Biochemist: The target is the bacterial 16S rRNA methyltransferase RsmD: MRIIGGDAKGRRIHSPKRSKIRPTSDGIKESLFNILPEVSEKSFLDLFAGTGNVGIEALSRGASKVVFIEKNAVMANSIKRNLEEFGLSGKYEILTTEASKGIRQLQKRRERFDYLFADPPYEKGFIREIFQCIREGEMISSDGFVVIQHSIRENIEGTQTGTFVLTDQRKYGDTLLSFFNNTVKEKGTHI

The starting design is a 63-residue minibinder: GIPEFEPSLEPIEYASRNWLRYLYRRLEAARGDPRKRRKLRAQIERTKGIRDRAYLRWEAAAA

The two are predicted to dock like this:
Amino acid sequence: MRIIGGDAKGRRIHSPKRSKIRPTSDGIKESLFNILPEVSEKSFLDLFAGTGNVGIEALSRGASKVVFIEKNAVMANSIKRNLEEFGLSGKYEILTTEASKGIRQLQKRRERFDYLFADPPYEKGFIREIFQCIREGEMISSDGFVVIQHSIRENIEGTQTGTFVLTDQRKYGDTLLSFFNNTVKEKGTHI
Amino acid sequence: GIPEFEPSLEPIEYASRNWLRYLYRRLEAARGDPRKRRKLRAQIERTKGIRDRAYLRWEAAAA
């Protein structure tokens, strides 16, 4: 799989051959970055990062910061090696931990993100778990987005999502991308 | 303080209105690009459909 846009366009993302993680397809990744507002100079959280396909693409397109959360150490090391090879100018951090634990760690550090992307294992209750972790909305910018890649069999519209409101959805076969805007109000424009 | 989720319809209206405003700005900026305009119009219609379904779910729960 390849980087589609930005400074590392055309470069190959290498992954361990025995990886059980299915990477986001190039078509889905292209659609994701066409729908999102500009990611240049924005911060990005790649939750359930896998090969890091989406977070690496964000860095190539000029994201100022990407945090990857991936519990599998072999996959996390693969993300690190690819990023070192590409030499992208954005900052990154890789947390080798479970998604919920990683979110809590970032919240304790008062880290904020403009975008959160998650491609969790399908039909396992992770969507509900993600929104339970972030439901207060402070981790995501007031103009930010949460994007979930999930099965068409998962009832995303019936899920309690706290301050996040579904505003767009795209279908690719049996896979959906669901886009949630944050409705939490900022106390001011300057932090 | 902790952000409070507005009751009933207000979060749906807030998010949808803000996102639609952004999409209409993009539509205007793409006036020389018919293919991009078609995709943006489809996106606007999807957002409206999602908003309308959320209104219906809220209305059903409030009854």
């Amino acid at each position: 799989m390849r980087i589609i846009g930005g400074d590392a366009k055309g470069r190959r993302i290498h992954s361990p051959k025995r990886s059980k993680i299915r990477p986001t397809s190039d078509g889905i990744k292209e659609s994701l970055f066409n729908i999102l507002p500009e990611v240049s100079e924005k911060s990005f959280l790649d939750l359930f990062a896998g090969t890091g396909n989406v977070g690496i693409e964000a860095l190539s397109r000029g994201a100022s910061k990407v945090v990857f959360i991936e519990k599998n150490a072999v996959m996390a090391n693969s993300i690190k090696r690819n990023l070192e090879e590409f030499g992208l100018s954005g900052k990154y951090e890789i947390l080798t931990t479970e998604a919920s634990k990683g979110i809590r760690q970032l919240q304790k550090r008062r880290e904020r993100f403009d975008y959160l992307f998650a491609d969790p294992p399908y039909e396992k209750g992770f969507i509900r778990e993600i929104f339970q972790c972030i439901r207060e909305g402070e981790m995501i910018s007031s103009d930010g987005f949460v994007v979930i890649q999930h099965s068409i069999r998962e009832n995303i519209e019936g899920t309690q999502t706290g301050t996040f409101v579904l505003t767009d959805q795209r279908k690719y076969g049996d896979t959906l991308l669901s886009f949630f805007n944050n409705t939490v109000k900022e106390k001011g424009t300057h932090i | 303080g902790i952000p409070e989720f507005e009751p009933s319809l207000e979060p749906i209206e807030y998010a949808s209105r803000n996102w639609l405003r952004y999409l209409y700005r993009r539509l205007e900026a793409a006036r020389g690009d018919p293919r991009k305009r078609r995709k943006l119009r489809a996106q606007i219609e999807r957002t409206k459909g999602i908003r309308d379904r959320a209104y219906l779910r809220w209305e059903a729960a409030a009854a």

Where does it sit?

Structural biologist: Its two helices lie against the target strand around Val165 to Arg170 and neighbouring residues. All structures and outcomes here are computed, with nothing measured in a lab. Each variant is built on the best design so far, the baseline, and compared with it.

Biochemist: What would you anticipate from Arg26Leu/Arg57Met?

Structural biologist: A large decline in predicted binding. Arg57, on the second helix, makes a salt bridge and a backbone hydrogen bond to target Glu157, while Arg26, on the first, grazes target Asn34 and Ile35. The variant cannot be placed reliably. Methionine's lack of charge may matter, but the replacements aren't separated.

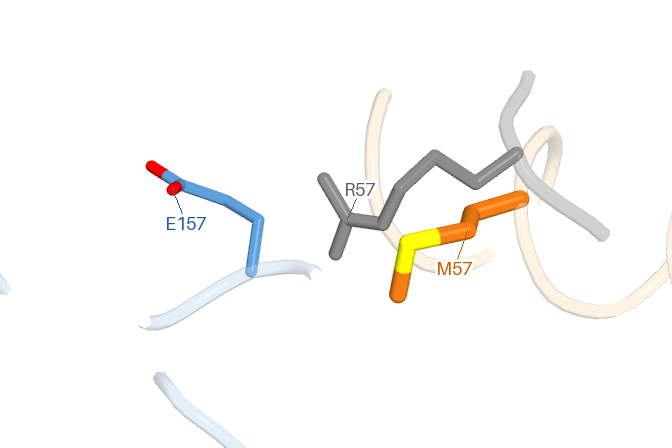
Arg57Met beside target Glu157, with the old side chain gray, the new one orange and target residues blue. Dashes in these pictures mark polar contacts in a single prediction; the text goes by what most predictions agree on, which may be fewer bonds.

Biochemist: Which way does Gln43Asn/Ile50Val shift affinity?

Structural biologist: Sharply downward in the prediction, with no dependable pose. On the second helix, Gln43 hydrogen-bonds to target Asp168, and Ile50 rests along target Leu166 to Gln169. Each replacement removes a carbon, perhaps leaving the strand out of reach.

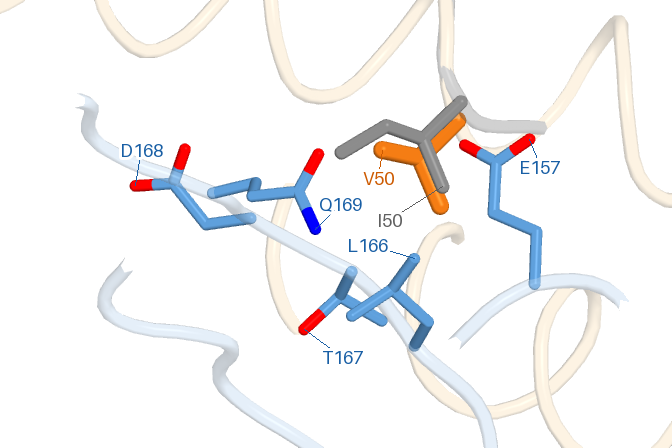
Ile50Val overlaid on the baseline pose, near target Leu166 to Gln169.

Biochemist: Does Ile2Phe/Glu6Met make the binder stickier?

Structural biologist: Yes, it is predicted to be stickier, and becomes the baseline. Neither loop position holds a steady target contact before or after. Binder Pro11 now meets target Thr183, but the contacts don't really explain the gain.

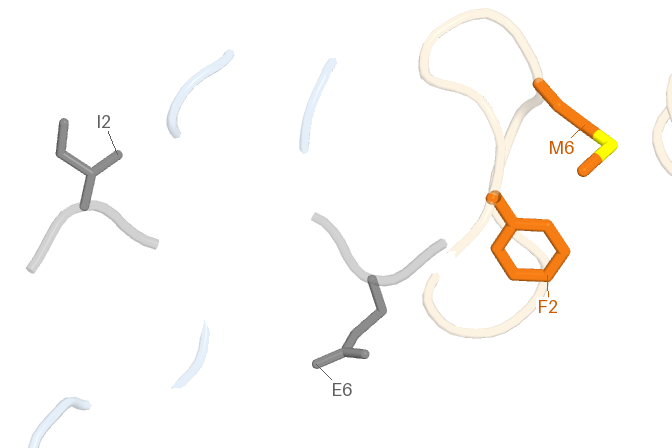
Ile2Phe/Glu6Met, with the old binder overlaid on the new pose and no target residue close enough to draw.

Biochemist: Does Gln43Val/Arg57His bind more strongly or more poorly than that baseline?

Structural biologist: Far more poorly, by prediction, and its placement is uncertain. Valine cannot reproduce glutamine's hydrogen bond to target Asp168, and the shorter, mostly neutral histidine is probably a poor partner for target Glu157.

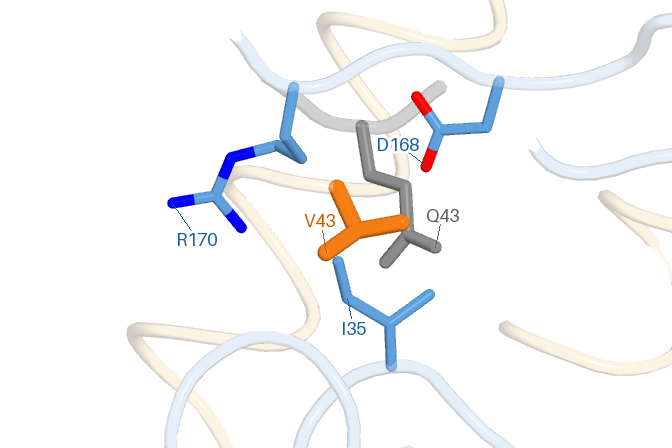
Gln43Val near target Ile35, Asp168 and Arg170.

Biochemist: What do you expect from Arg26Glu/Gln43Arg?

Structural biologist: A decline in modelled binding. Glu26 loses arginine's light contact with target Asn34 and Ile35. Arg43 leans against target Ile35 and hydrogen-bonds to its backbone, giving up glutamine's bond to Asp168. Either change could be responsible.

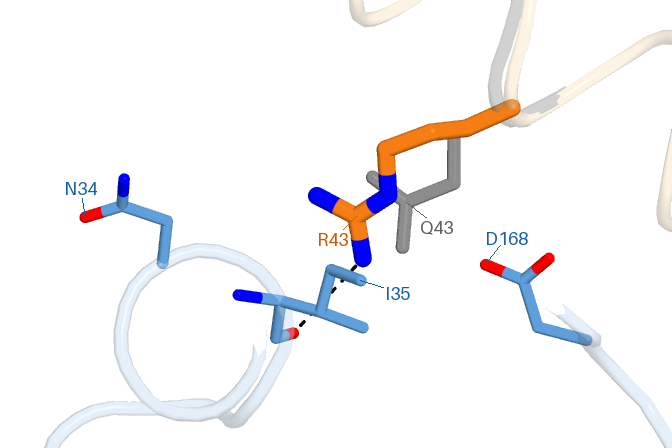
Gln43Arg near target Asn34, Ile35 and Asp168.

Biochemist: Where does Phe5Gly/Pro11Gln/Gln43Arg move affinity?

Structural biologist: Upward, according to the prediction, and all three carry forward. Where Phe5 has no lasting contact, Gly5 makes backbone-to-backbone hydrogen bonds with target Thr161 and Gly162, perhaps because glycine lets the loop bend closer. Gln11, on the first helix, keeps proline's contact with target Thr183 and adds a hydrogen bond. Arg43 touches target Ile35 and now forms a salt bridge with Asp168, despite the target's nearby Arg170. Binder Trp19 also gains a hydrogen bond to that aspartate. No replacement can take sole credit.

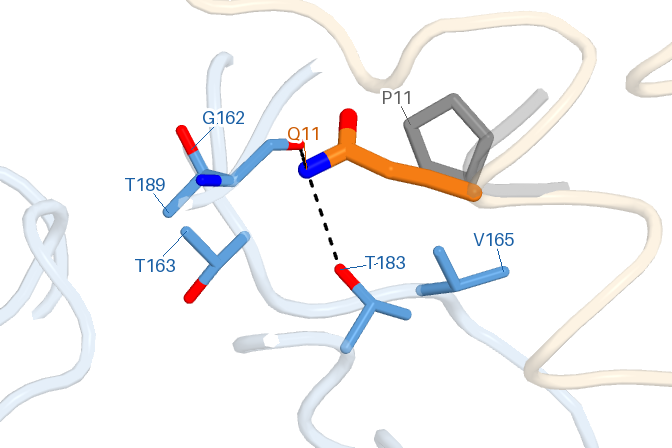
Pro11Gln near target Thr163, Val165 and Thr183.

Biochemist: Is Pro7Ser/Tyr22Val/Arg26Asn stickier?

Structural biologist: No, it is computed to be much less sticky, without a trustworthy pose. In the baseline, loop residue Pro7 touches target Val165. Tyr22, on the first helix, lies against target Pro37 and hydrogen-bonds to the backbone of Ile35 and Leu36, while binder Arg26 bonds to the target backbone at Asn34. The shorter helix side chains probably cannot span those gaps.

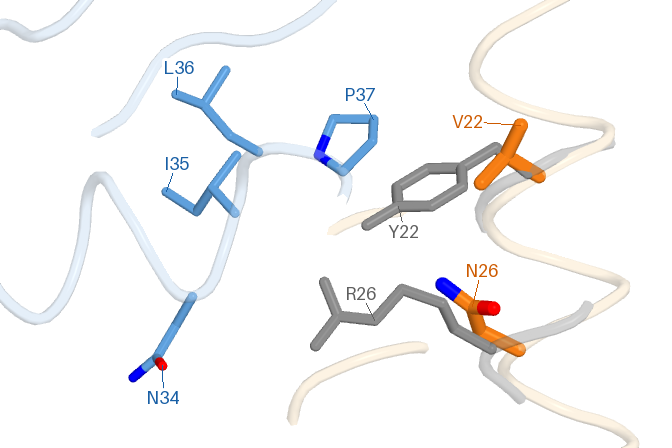
Tyr22Val/Arg26Asn overlaid on the baseline pose, beside target Asn34 to Pro37.

Biochemist: How does Glu4Val/Met6Arg/Tyr22Gly compare with the baseline?

Structural biologist: Its predicted binding is weaker. In the loop, Val4 trades a backbone hydrogen bond to target Gln160 for packing against Gln132, Arg135, Gln160 and Thr161. Arg6 only brushes target Gln160, where methionine sits snugly. Gly22 loses all of tyrosine's contacts, which the new packing may not repay.

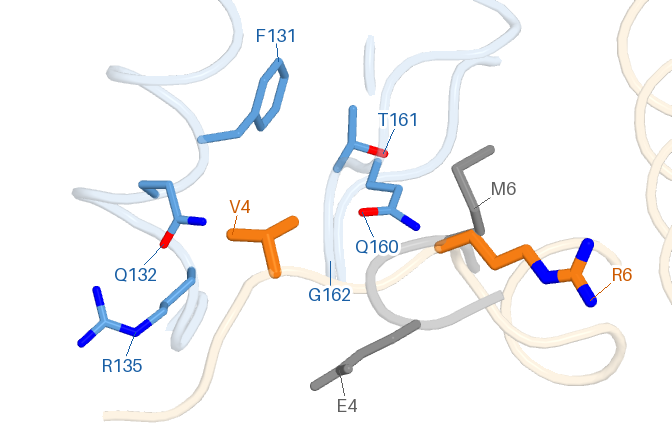
Glu4Val/Met6Arg near target Gln132, Arg135 and Gln160, with the old binder overlaid on the new pose.

Biochemist: What would Ser16Gln/Arg53Gly do?

Structural biologist: Modelled binding declines steeply. Position 16, on the first helix, only skims the target strand near Thr167 with either residue. Gly53, on the second, loses arginine's salt bridge to target Glu157, and the binder shifts. Glycine may also loosen the helix.

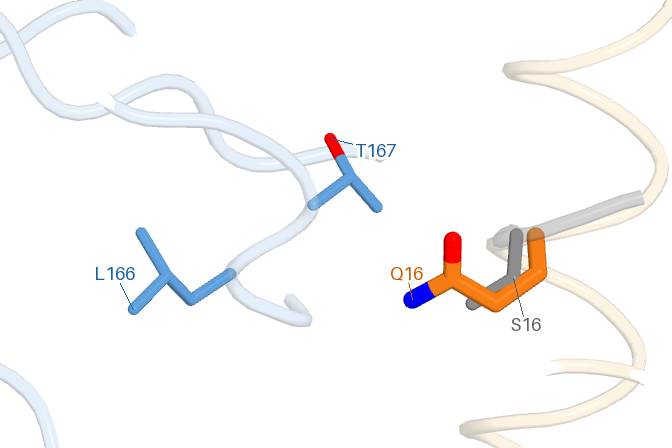
Ser16Gln beside target Leu166 and Thr167.

Biochemist: Predict the direction for Pro7Trp/Trp19Met/Tyr22Met.

Structural biologist: Far downward in expected affinity, with no reliable placement. Trp19, on the first helix, nestles among target Ile35, Pro37, Phe145, Thr167 and Asn181 and hydrogen-bonds to Asp168. Methionine offers neither a broad ring nor a hydrogen-bond donor, there or in place of Tyr22. Trp7 might also crowd target Val165, which proline touches.

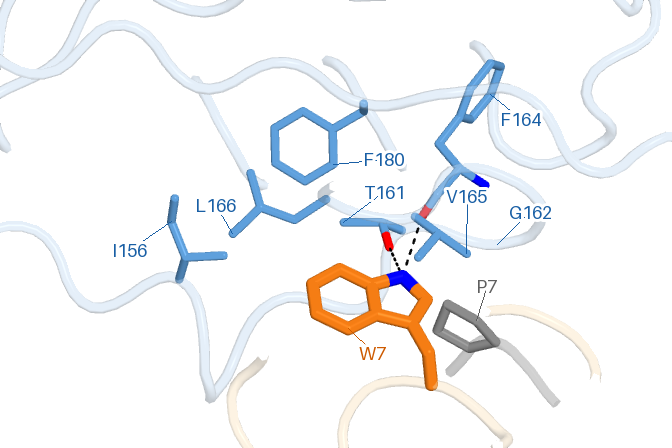
Pro7Trp near target Phe164, Val165 and Leu166.

Biochemist: Does Ala15Leu/Arg53Lys give a stickier binder?

Structural biologist: No, a far less sticky one in the prediction. Ala15, on the first helix, touches target Val165; leucine reaches Thr167 too. Lys53 keeps the salt bridge to target Glu157. Yet the pose shifts, and binder Gln11 leaves target Thr183. Leucine's bulk may displace the helix, though lysine's shorter reach could contribute.

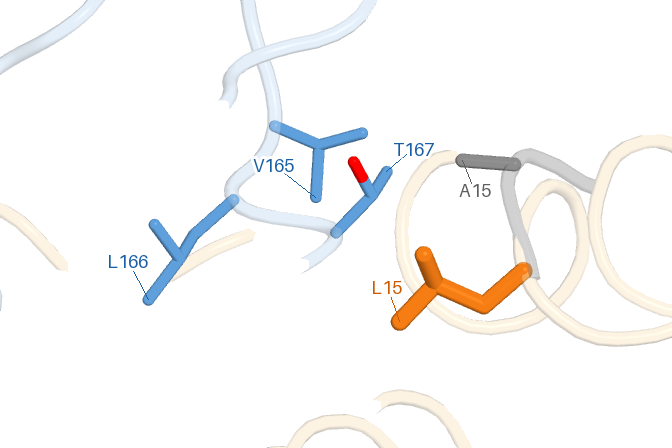
Ala15Leu near target Val165 to Thr167, with the old binder overlaid on the new pose.

Biochemist: Is Phe2Ile/Asn18Arg weaker or stronger than the baseline?

Structural biologist: Stronger, as modelled, so it becomes the baseline. Position 2 returns to isoleucine, still without a stable contact. On the first helix, Asn18 has no steady partner, whereas Arg18 lies against target Asp143 and hydrogen-bonds to the backbone of Asn182. Length and positive charge plausibly suit that acidic spot, though arginine isn't tested alone.

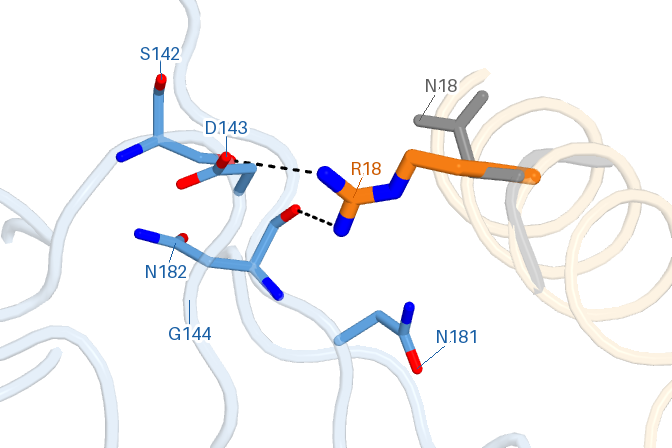
Asn18Arg near target Asp143, Asn181 and Asn182.

Biochemist: What outcome would you anticipate for Arg18Phe/Trp19Arg?

Structural biologist: A large predicted decline, leaving the pose unresolved. Phenylalanine cannot make Arg18's hydrogen bond to target Asn182, and Arg19 would bring a charge into tryptophan's partly hydrophobic seat by target Ile35 and Phe145.

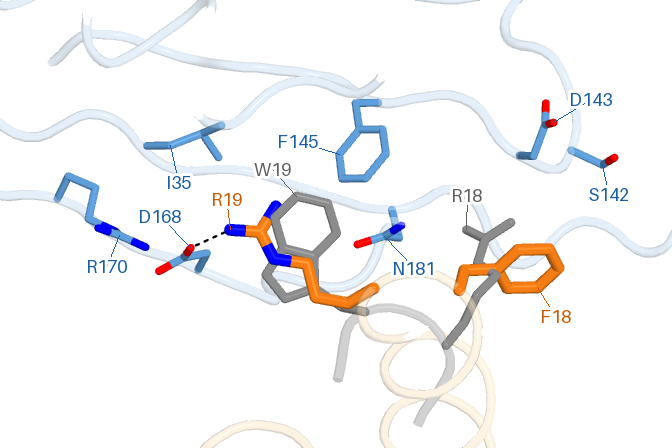
Arg18Phe/Trp19Arg near target Ile35, Asp143, Phe145 and Asp168.

Biochemist: Which way does affinity go with Gln11Ser/Arg46Leu?

Structural biologist: It is expected to drop. Ser11 retains the hydrogen bond to target Thr183. Leu46, on the second helix, still touches target Gln169 but loses arginine's bond to its backbone, and binder Met6 comes away from target Thr159 and Gln160. Those losses may explain the drop.

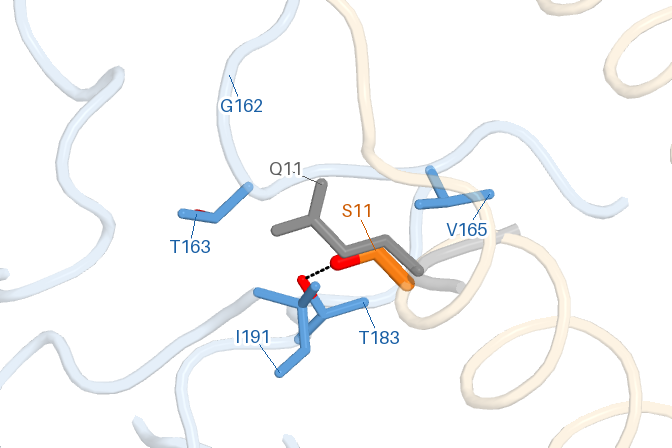
Gln11Ser near target Val165, Thr183 and Ile191.

Biochemist: Does Gln11Thr/Ala15Asp stick better?

Structural biologist: No, much worse by prediction, with no credible pose. Aspartate would press a charge against target Val165, where alanine's methyl group sits. Threonine might also alter Gln11's hydrogen bond to target Thr183.

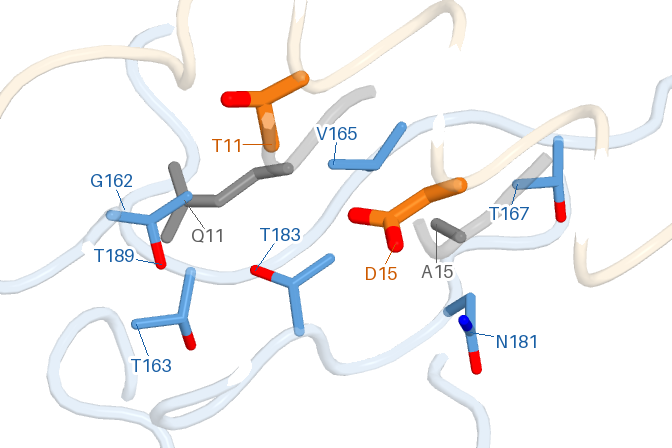
Gln11Thr/Ala15Asp near target Val165, Thr167 and Thr183.

Biochemist: How does Gln11Asn/Tyr14Gln/Arg53His fare against the baseline?

Structural biologist: Its computed binding is far weaker. Asn11 keeps the hydrogen bond to target Thr183 but not the packing. Tyr14, on the first helix, covers target Thr183, Lys185 and Ile191; glutamine reaches only Thr183. His53 hydrogen-bonds to target Glu157 in place of the salt bridge. These thinner contacts probably add up.

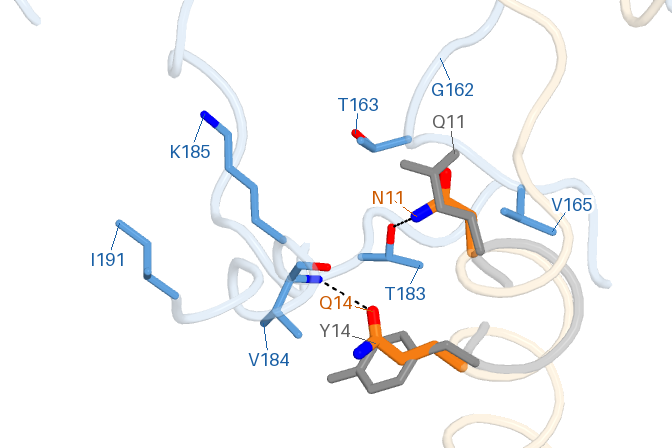
Gln11Asn/Tyr14Gln near target Thr183, Lys185 and Ile191.

Biochemist: What do you anticipate from Tyr14Thr/Arg26Gln?

Structural biologist: A large decline in predicted binding. Thr14 keeps only target Thr183, and Gln26 loses arginine's hydrogen bonds to the target backbone at Asn34 and Ile35. Binder Gly5 also loses its backbone bonds. Both new side chains may simply be too short.

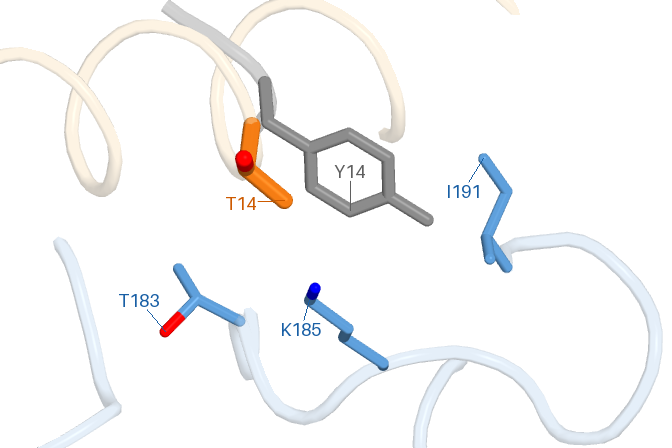
Tyr14Thr beside target Thr183, Lys185 and Ile191.

Biochemist: Which design ranks best overall?

Structural biologist: The one carrying Phe5Gly/Glu6Met/Pro11Gln/Asn18Arg/Gln43Arg, predicted to bind far better than the start, with a confidently modelled interface: GIPEGMPSLEQIEYASRRWLRYLYRRLEAARGDPRKRRKLRARIERTKGIRDRAYLRWEAAAA

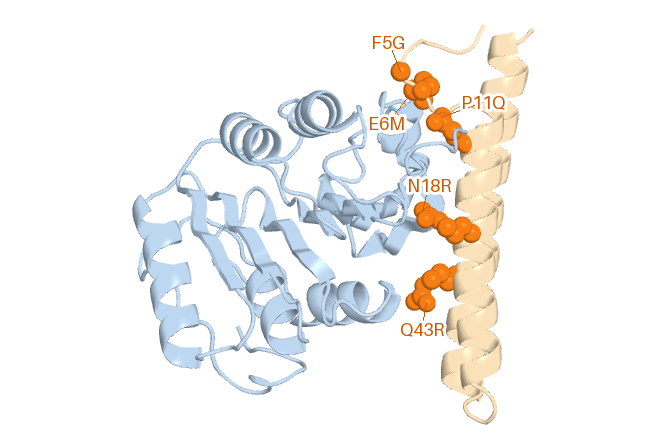
The final complex, with the target pale blue, the binder pale orange and side chains that differ from the start as orange spheres.

Biochemist: So what does this target want from a binder?

Structural biologist: The replacements come in groups, so individual preferences are inferences. On the first helix, the predictions favor aromatic rings: Tyr14 over target Thr183 and Ile191, Trp19 by target Phe145, and Tyr22 against target Pro37. They favor a small alanine at 15, a hydrogen-bonding glutamine at 11, and arginines at 18 and 26, long enough to reach the target backbone. In the binder's loop, Gly5 appears to permit backbone pairing, with Met6 packing alongside.

On the second helix, they favor Ile50 against the target strand, flanked by arginines: 43 for target Asp168, 46 for the Gln169 backbone, and 53 and 57 for Glu157. They disfavor bulk or charge at 15, removing the aromatic rings, and shortening or neutralizing those arginines.